User: The target is a KTSC domain-containing protein from Flavobacterium, and the binder is an antibody Fv.

Target sequence: MTKYPVNAKNILKVGFDEEKEILEIEFKLNVIHHYFNVPIDEFVAFMKASDSEEFYFNYIQCHYHFDIF

Starting Fv: VH: EVQLVQSGAEVKKPGASVKVSCKASGYIFTEYFIHWVRQAPGQGLEWIGGIIALYDLRKYRQKFQGRVTMTADTSTSTVYMELSSLRSEDTAVYYCARGDIYYYSGQRVSIFLVWGQGTLVTVSS VL: DVQVTQSPSSLSASVGDRVTITCRSSQSIFSLGGISTLSWYLHKPGKAPQLLIYEKSKRASGVPDRFSGSGSGTDFTLTISSLQPEDFATYYCMQLTRSPWTFGQGTKVEIK

The two are predicted to dock like this:
Amino acid sequence: MTKYPVNAKNILKVGFDEEKEILEIEFKLNVIHHYFNVPIDEFVAFMKASDSEEFYFNYIQCHYHFDIF
Amino acid sequence: EVQLVQSGAEVKKPGASVKVSCKASGYIFTEYFIHWVRQAPGQGLEWIGGIIALYDLRKYRQKFQGRVTMTADTSTSTVYMELSSLRSEDTAVYYCARGDIYYYSGQRVSIFLVWGQGTLVTVSS
Amino acid sequence: DVQVTQSPSSLSASVGDRVTITCRSSQSIFSLGGISTLSWYLHKPGKAPQLLIYEKSKRASGVPDRFSGSGSGTDFTLTISSLQPEDFATYYCMQLTRSPWTFGQGTKVEIK
């Protein structure tokens, strides 16, 4: 999956797998989260957010099941 | 002014393919989805799929998976929808529409505000 | 898949009548915060579909105030308070909460 940099303090890159509906967030210190069952519109909204960390906390963190890598 | 202008009507035989174009103007083409919706005679509206050029992402309705391909040409601000293995039930008017996504009161909102004029595709033997 | 079902499939009415169309989803289509992503579209023969109502109750720009939307949970309505000759069309509800995005089967409004 292609990952895109974001301008944020602790989030480095965001990627999306449209076939599996997986949102990947790469944090500092090589921490990667995979969020499941994320609609493609949510990824596009994330990439359009003016504050990526605020978006993550408000709309992603507690809204989807995820694995940590 | 945001506009979507589609290619002209097509007549095809069963088993052929059709490629319909949707040219966008008046906005930053790569930053928005272009969706495709069709209406067969006597039927309702049916979402086919969508593409967003900025991320090279596509989503197709399952029933069209394997028969539909959506591509974008950023140099001409044009989306193409190709439907293969045509059947008579694919006779329809095909619309492109821009997908608008925004947040309101903490909620993601998605709407199809701007539509193309429609392209009639007729599949007859 | 989230199914949305409209009622009635068609109706006939006179100019000036109050018309109500319902849409029912197979599951709740709220996002967090309780705001529905259900929209209503108008479609006339030979023309592109037109957005009327979004977020269950907000009118799109340029849509007359005789059009209103309401509802909650799984049940939503579009109301035309005083039907005009130009309101002859087929009306669709649509959900954009979960892929695949789905339209209702449509309600054809015919002027007597």
């Amino acid at each position: 999956m292609t990952k895109y940099p974001v301008n944020a303090k602790n989030i480095l890159k965001v990627g999306f797998d449209e076939e599996k509906e997986i949102l990947e967030i790469e944090f500092k210190l090589n921490v990667i989260h995979h969020y499941f069952n994320v609609p493609i519109d949510e990824f596009v909204a994330f990439m359009k957010a003016s504050d990526s960390e605020e978006f993550y906390f408000n709309y992603i963190q507690c809204h989807y099941h995820f694995d940590i890598f | 002014e945001v506009q979507l202008v589609q290619s002209g009507a097509e007549v095809k035989k069963p088993g052929a393919s059709v490629k319909v174009s949707c040219k966008a103007s008046g906005y930053i083409f790569t930053e928005y989805f272009i969706h495709w919706v069709r209406q067969a005679p006597g039927q309702g509206l049916e979402w086919i799929g969508g593409i967003i050029a900025l991320y090279d992402l596509r989503k197709y309705r399952q029933k069209f998976q394997g028969r539909v391909t959506m591509t974008a040409d950023t140099s001409t601000s044009t989306v193409y929808m190709e439907l293969s293995s045509l059947r008579s039930e694919d006779t329809a008017v095909y619309y492109c529409a821009r997908g608008d996504i925004y947040y309101y009161s903490g909620q993601r909102v998605s709407i199809f505000l701007v539509w193309g004029q429609g392209t009639l595709v007729t599949v007859s033997s | 898949d989230v199914q949305v079902t409209q009622s009635p499939s068609s109706l006939s009415a006179s100019v000036g009548d109050r018309v109500t169309i319902t849409c029912r989803s197979s599951q709740s289509i709220f996002s967090l915060g309780g705001i529905s992503t259900l929209s209503w579209y108008l479609h006339k023969p030979g023309k592109a579909p037109q957005l009327l109502i979004y977020e269950k109750s907000k009118r799109a720009s340029g849509v007359p105030d005789r059009f209103s939307g309401s509802g909650s949970g799984t049940d939503f309505t579009l109301t035309i308070s005083s039907l005009q000759p130009e309101d002859f069309a087929t009306y669709y509800c649509m959900q954009l909460t979960r892929s695949p995005w789905t339209f209702g089967q449509g309600t054809k409004v015919e002027i007597k």

What is the site like?

Expert: It centres on a helix carrying acidic Asp41 and Glu42, nonpolar Ile40, Phe43, Val44, Ala45 and Met47, and basic Lys48. Target Tyr4, Glu18, Phe55, Tyr59 and His63 lie around it. Numbering runs sequentially along each chain, without an antibody scheme. All structures and outcomes here are computed predictions about the interface, not measurements.

User: Heavy-chain Tyr55, in CDR-H2, lies against target Tyr4, Phe43 and Met47, with a backbone hydrogen bond to Tyr4. How does p.Tyr55Phe stack up against the starting design?

Expert: Roughly level in predicted binding, so the start remains the incumbent, the best design so far. Phenylalanine meets target Val44 and Met47 without the hydrogen bond, and CDR-H3 loses some packing. The hydroxyl seems dispensable on this largely nonpolar patch.

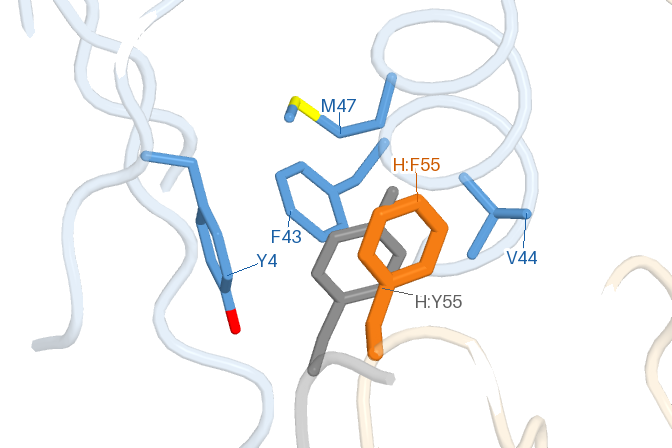
Heavy-chain p.Tyr55Phe, with the old side chain gray, the new one orange, and target Tyr4, Phe43, Val44 and Met47 blue. Only one of the repeated predictions is pictured each time, with dashes for its possible hydrogen bonds; the description keeps to bonds found in a majority of the models.

User: Heavy-chain Leu54 only grazes target Tyr4. Is p.Leu54Gln an improvement?

Expert: No, it is predicted to be on par and is not kept. Glutamine finds no lasting contact, and there was probably little to lose.

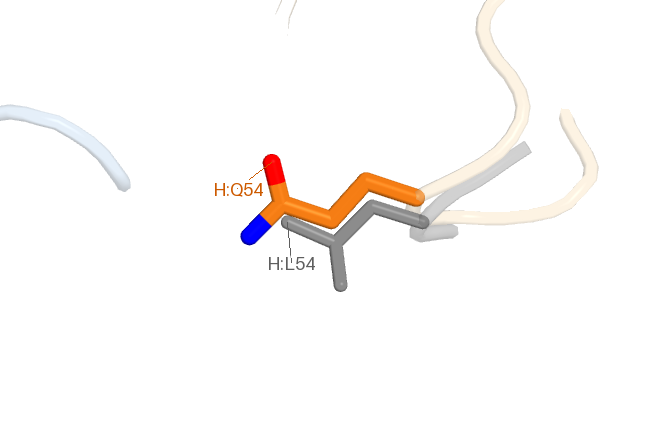
Heavy-chain p.Leu54Gln, with no target residue near enough to draw.

User: Heavy-chain Arg108, in CDR-H3, forms salt bridges with target Asp41 and Glu42. Explain what p.Arg108Leu does to binding.

Expert: It enhances predicted binding, and this variant becomes the incumbent. Leucine rests against the same acidic residues. Exposed salt bridges often repay little of the cost of desolvating and ordering an arginine, which may explain why a compact nonpolar side chain does better.

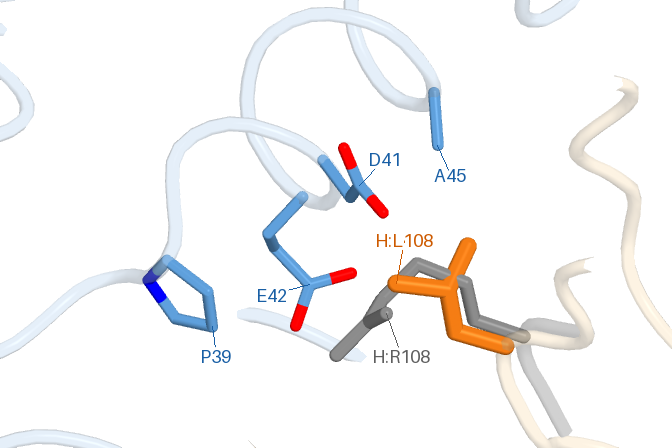
Heavy-chain p.Arg108Leu beside target Pro39, Asp41, Glu42 and Ala45.

User: Is binding gained or reduced with heavy-chain p.Leu54Trp/p.Ile101Tyr/p.Leu108His? Leu54 brushes target Tyr4, Ile101 sits on target Asp41, Val44 and Ala45, and Leu108 covers the acidic pair.

Expert: Greatly reduced, by prediction, so the incumbent stands. No reliable bound arrangement emerges. Crowding by the larger rings is plausible, but no single mutation can be blamed.

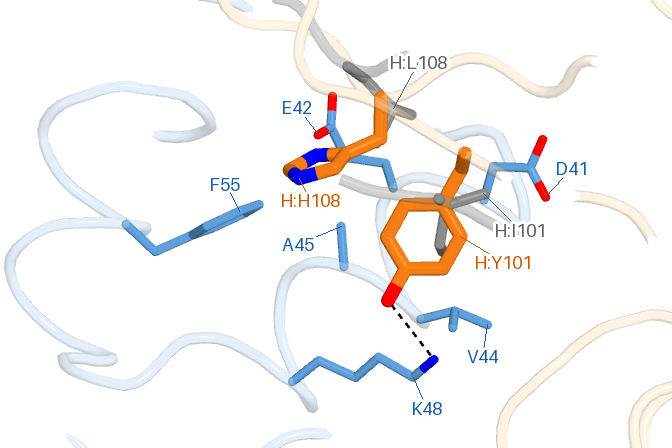
Heavy-chain p.Ile101Tyr/p.Leu108His near target Asp41, Glu42, Val44 and Ala45.

User: Heavy-chain Tyr32 skims target Lys48, while heavy-chain Ile52 leans on target Val44 and Leu54 grazes target Tyr4. How does p.Tyr32Gln/p.Ile52Phe/p.Leu54Glu compare with the incumbent?

Expert: It is predicted to fall behind and is dropped. The glutamine has no stable partner, the phenylalanine retains target Val44, and the glutamate forms a salt bridge with target Lys48. Heavy-chain Phe33 also reaches target Asp41. These contacts do not explain the decline.

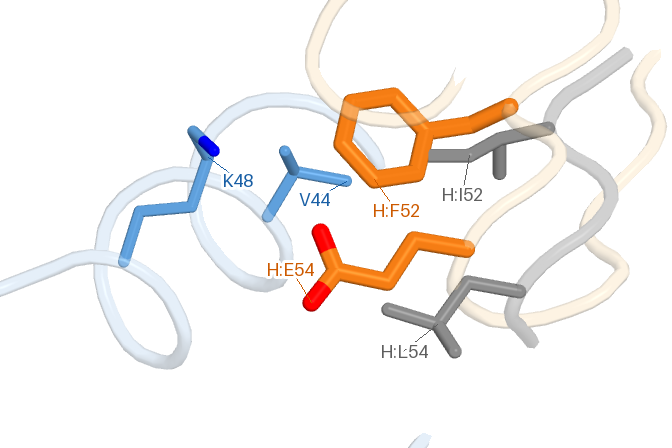
Heavy-chain p.Ile52Phe/p.Leu54Glu with target Val44 and Lys48.

User: Heavy-chain Ser110 hydrogen-bonds to target Asp41, and heavy-chain Leu54 still brushes target Tyr4. Is p.Leu54Val/p.Ser110Tyr an improvement?

Expert: No, it is a predicted step backward. Valine keeps the faint contact, while tyrosine lies against target Asp41 without the hydrogen bond. Heavy-chain Leu108 trades target Asp41 for Ala45. Losing a small donor beside the carboxylate is a likely cost, though it is not tested alone.

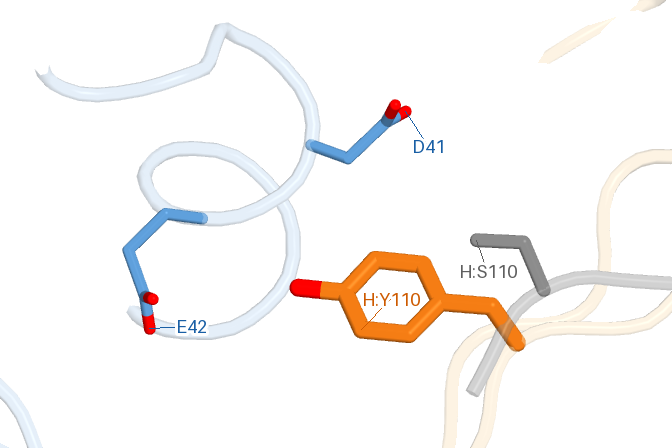
Heavy-chain p.Ser110Tyr beside target Asp41 and Glu42.

User: Explain what heavy-chain p.Leu57Arg/p.Arg58Pro with light-chain p.Gly33Leu does. Leu57 nestles against target Glu18, Ile40 and Phe43, Arg58 just reaches target Glu18 and Ile40, and Gly33 has no regular partner.

Expert: It severely impairs predicted binding, and the Fv cannot be placed with confidence. A charge beside nonpolar residues or a proline distorting CDR-H2 could be responsible, but the mutations' effects cannot be separated.

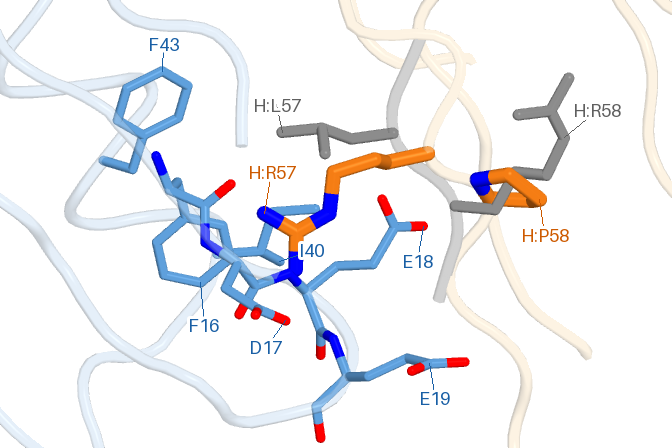
Heavy-chain p.Leu57Arg/p.Arg58Pro laid onto the earlier design's pose, near target Phe16, Glu18, Ile40 and Phe43.

User: Is binding gained or reduced with heavy-chain p.Phe33Gly/p.Tyr55Gly plus light-chain p.Leu32Ser? The phenylalanine covers target Ile40 and Val44, the tyrosine covers target Tyr4, Phe43 and Met47, and the leucine skims target His63.

Expert: Sharply reduced in the prediction, again without a trustworthy pose. Replacing both rings with glycine probably strips away nonpolar contact and loosens the loops, though each mutation's share is unknown.

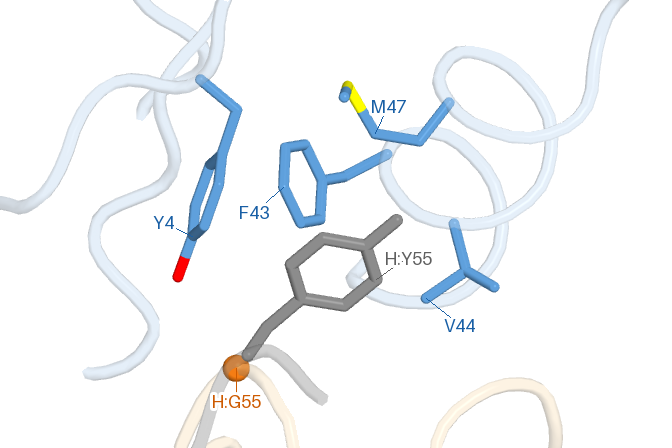
Heavy-chain p.Tyr55Gly laid onto the earlier design's pose, with target Tyr4, Phe43, Val44 and Met47.

User: Heavy-chain Ile101 contacts target Asp41, Val44 and Ala45. How does p.Ile101Val stack up?

Expert: Behind the incumbent in predicted binding. The pose is too uncertain to assign contacts. Valine is just one carbon smaller, which suggests that isoleucine's extra reach helps fill the space against the helix.

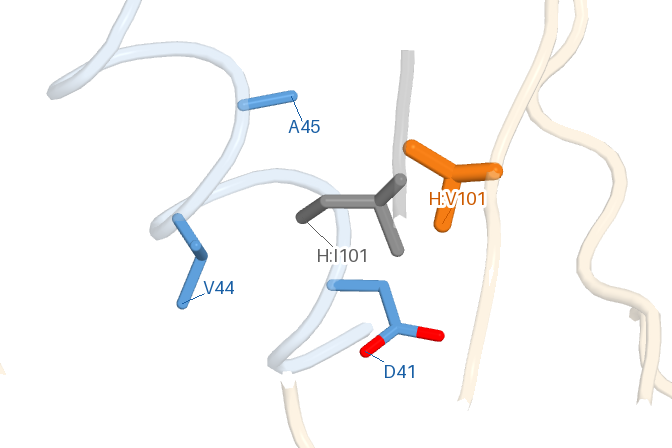
Heavy-chain p.Ile101Val with target Asp41, Val44 and Ala45.

User: Is heavy-chain p.Leu54Gln/p.Tyr55Phe with light-chain p.Trp101Ser an improvement? The leucine grazes target Tyr4, the tyrosine meets target Tyr4, Phe43 and Met47, and the CDR-L3 tryptophan presses on target Asp41.

Expert: Yes, a large predicted improvement, and all three mutations enter the incumbent. Glutamine still grazes target Tyr4, phenylalanine keeps the tyrosine's partners and adds target Val44, and serine makes no persistent contact.

Each heavy-chain mutation was about neutral alone, so removing the tryptophan may matter, perhaps by leaving target Asp41 more room for polar partners. However, those comparisons were against the starting design, and the gain could depend on the combination.

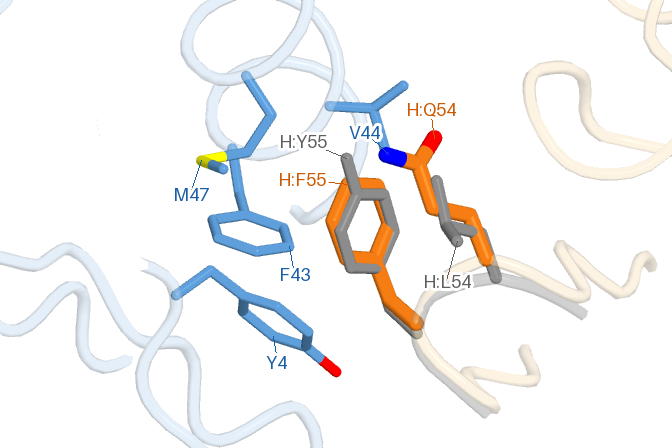
Heavy-chain p.Leu54Gln/p.Tyr55Phe beside target Tyr4, Phe43, Val44 and Met47.

User: Heavy-chain Ile101 now rests on target Asp41 and Val44, and heavy-chain Gly106 just reaches target Tyr59. Explain what p.Ile101Phe/p.Gly106Phe does.

Expert: It greatly impairs predicted binding. Heavy-chain Phe101 keeps only target Val44, and heavy-chain Tyr103 loses its packing against target Glu42. Heavy-chain Phe106 meets target Asn58 and Tyr59, and heavy-chain Leu108 gains target Ala45. Together the rings may disturb how CDR-H3 sits over the acidic pair.

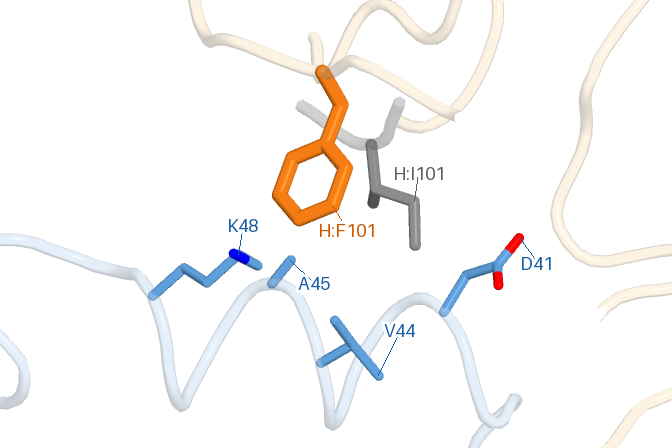
Heavy-chain p.Ile101Phe with target Asp41, Val44, Ala45 and Lys48.

User: In CDR-L1, light-chain Leu32 lies against target His63, which light-chain Gly33 also brushes. Is binding gained or reduced with p.Leu32Ser/p.Gly33Asn?

Expert: Neither; predicted binding is about unchanged, and the incumbent stays. Serine skims target His63, and asparagine lightly touches target Glu42, His63 and Tyr64. This edge seems to tolerate small polar residues.

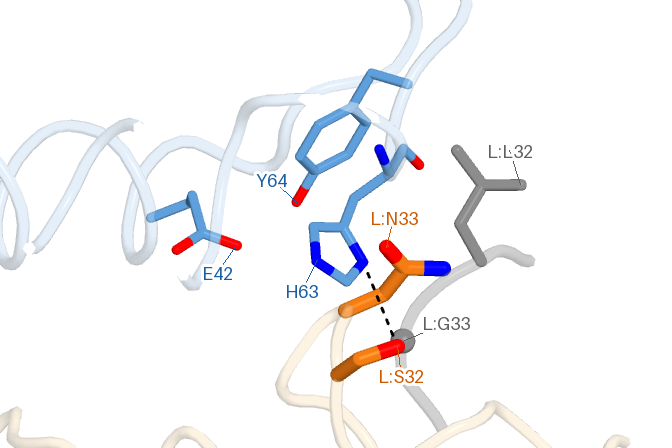
Light-chain p.Leu32Ser/p.Gly33Asn near target Glu42, His63 and Tyr64, with the old binder laid onto the new pose.

User: How does heavy-chain p.Tyr103Asn with light-chain p.Leu32His/p.Leu96Ile compare? Tyr103 hydrogen-bonds to target Glu42 and lies against it and target Phe55 and Tyr59. Leu32 contacts target His63, and Leu96 grazes target Asp41.

Expert: It is predicted far behind the incumbent, and the pose shifts. Asparagine and isoleucine hold no contacts, histidine meets target Tyr59, and heavy-chain Leu57 reaches target Phe16. Heavy-chain Ile101 and Ser110 lose their hold on target Asp41, as does heavy-chain Leu108 on target Glu42. The tyrosine may anchor CDR-H3, although the light-chain mutations could contribute.

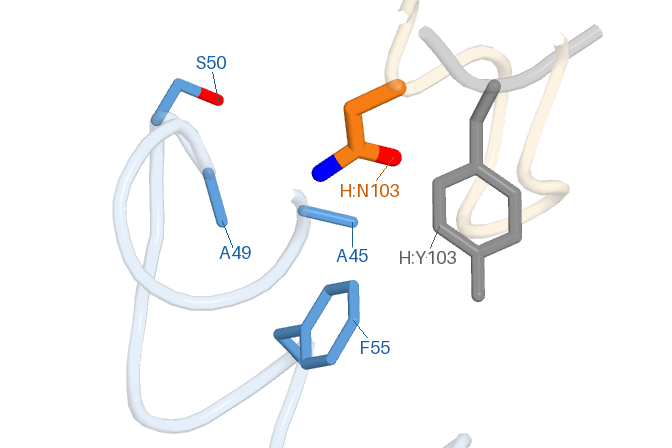
Heavy-chain p.Tyr103Asn near target Ala45, Ala49, Ser50 and Phe55, with the old binder laid onto the new pose.

User: Is heavy-chain p.Ile101Tyr alone an improvement? The isoleucine sits on target Asp41 and Val44.

Expert: No, it is a large predicted step backward. Tyrosine keeps both partners and hydrogen-bonds to target Asp41. However, heavy-chain Ser110 loses its own bond to that residue, and heavy-chain Tyr103 and Leu108 lose packing against target Glu42. The ring probably displaces its neighbours. Since valine also fares worse, the position appears to need a close fit in size.

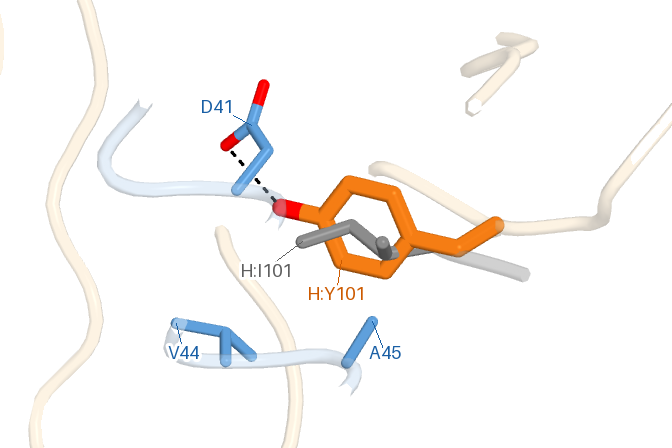
Heavy-chain p.Ile101Tyr with target Asp41, Val44 and Ala45.

User: Heavy-chain Gln54 brushes target Tyr4, and heavy-chain Leu57 contacts target Glu18, Ile40 and Phe43. Explain what p.Gln54Asp/p.Leu57Phe does.

Expert: It impairs predicted binding. Aspartate finds no partner, and phenylalanine misses target Phe43. Heavy-chain Lys59 loses a salt bridge with target Asp41, while heavy-chain Leu108 picks up target Pro39. A flat ring may fit here less well than leucine, but the added negative charge could also hurt near an acidic target.

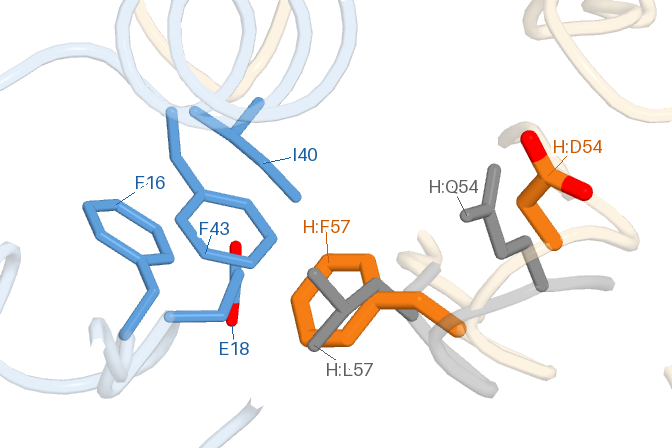
Heavy-chain p.Gln54Asp/p.Leu57Phe with target Phe16, Glu18, Ile40 and Phe43.

User: Light-chain Ile35 has no consistent target contact, while light-chain Arg98 hydrogen-bonds to the backbone of target Asn37 and rests on target Pro39. Is binding gained or reduced with p.Ile35Arg/p.Arg98Gly?

Expert: Gained, by prediction, making this variant the incumbent. The new arginine forms a salt bridge with target Glu42 and lies against target His63, while glycine has no stable contact. Light-chain Leu32 now meets target Pro39, and heavy-chain Leu108 leaves target Glu42. Pairing that carboxylate from CDR-L1 plausibly helps, though neither mutation is isolated.

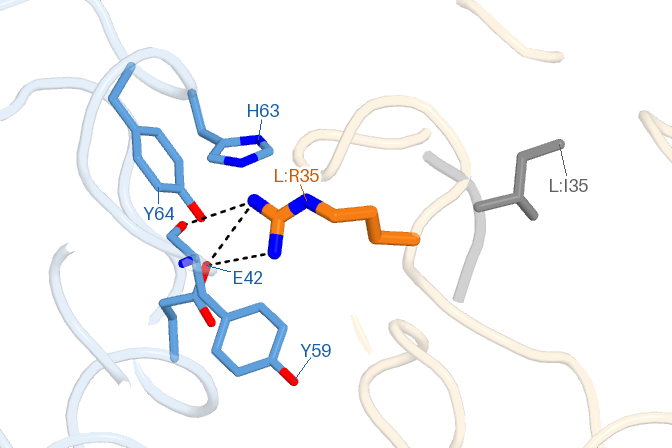
Light-chain p.Ile35Arg near target Glu42, Tyr59, His63 and Tyr64, with the old binder laid onto the new pose.

User: Which design is best overall?

Expert: The one carrying heavy-chain p.Leu54Gln/p.Tyr55Phe/p.Arg108Leu and light-chain p.Ile35Arg/p.Arg98Gly/p.Trp101Ser. It is predicted to bind far better than the start, with a confidently modelled interface.

Its sequence: VH: EVQLVQSGAEVKKPGASVKVSCKASGYIFTEYFIHWVRQAPGQGLEWIGGIIAQFDLRKYRQKFQGRVTMTADTSTSTVYMELSSLRSEDTAVYYCARGDIYYYSGQLVSIFLVWGQGTLVTVSS VL: DVQVTQSPSSLSASVGDRVTITCRSSQSIFSLGGRSTLSWYLHKPGKAPQLLIYEKSKRASGVPDRFSGSGSGTDFTLTISSLQPEDFATYYCMQLTGSPSTFGQGTKVEIK

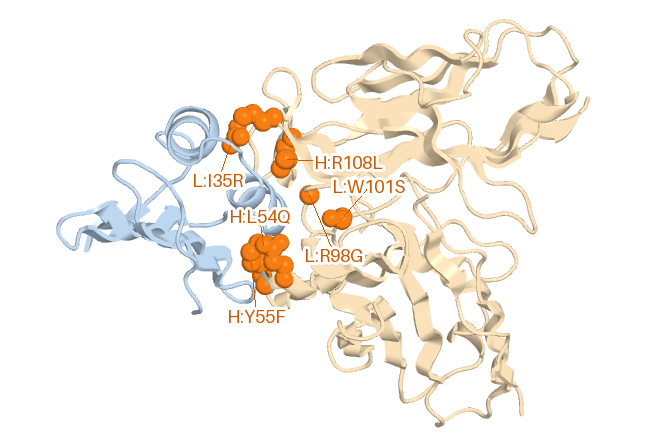
The final complex, with the target pale blue, the binder pale orange and side chains that differ from the start as orange spheres.

User: What does this target want from a binder?

Expert: The predictions favor nonpolar cover over target Ile40, Phe43, Val44 and Met47, supplied by heavy-chain Phe33, Ile52, Leu57 and an aromatic ring at position 55. In CDR-H3, they favor isoleucine at 101 against the helix, leucine over arginine at 108, and tyrosine at 103, reaching target Glu42, Phe55 and Tyr59.

They also favor well-placed polar partners for the acidic pair: heavy-chain Ser110 and Lys59 for target Asp41, and heavy-chain Tyr103 and light-chain Arg35 for target Glu42. Small residues at light-chain 98 and 101 accompany predicted gains, though they appear only in combinations.

The clearest thing to avoid is resizing heavy-chain Ile101. Combined variants also argue against removing the rings at heavy-chain 33, 55 and 103, enlarging heavy-chain Ser110, or replacing heavy-chain Leu57 with arginine or phenylalanine. A new salt bridge or hydrogen bond does not ensure better predicted binding, especially when neighbouring contacts are lost.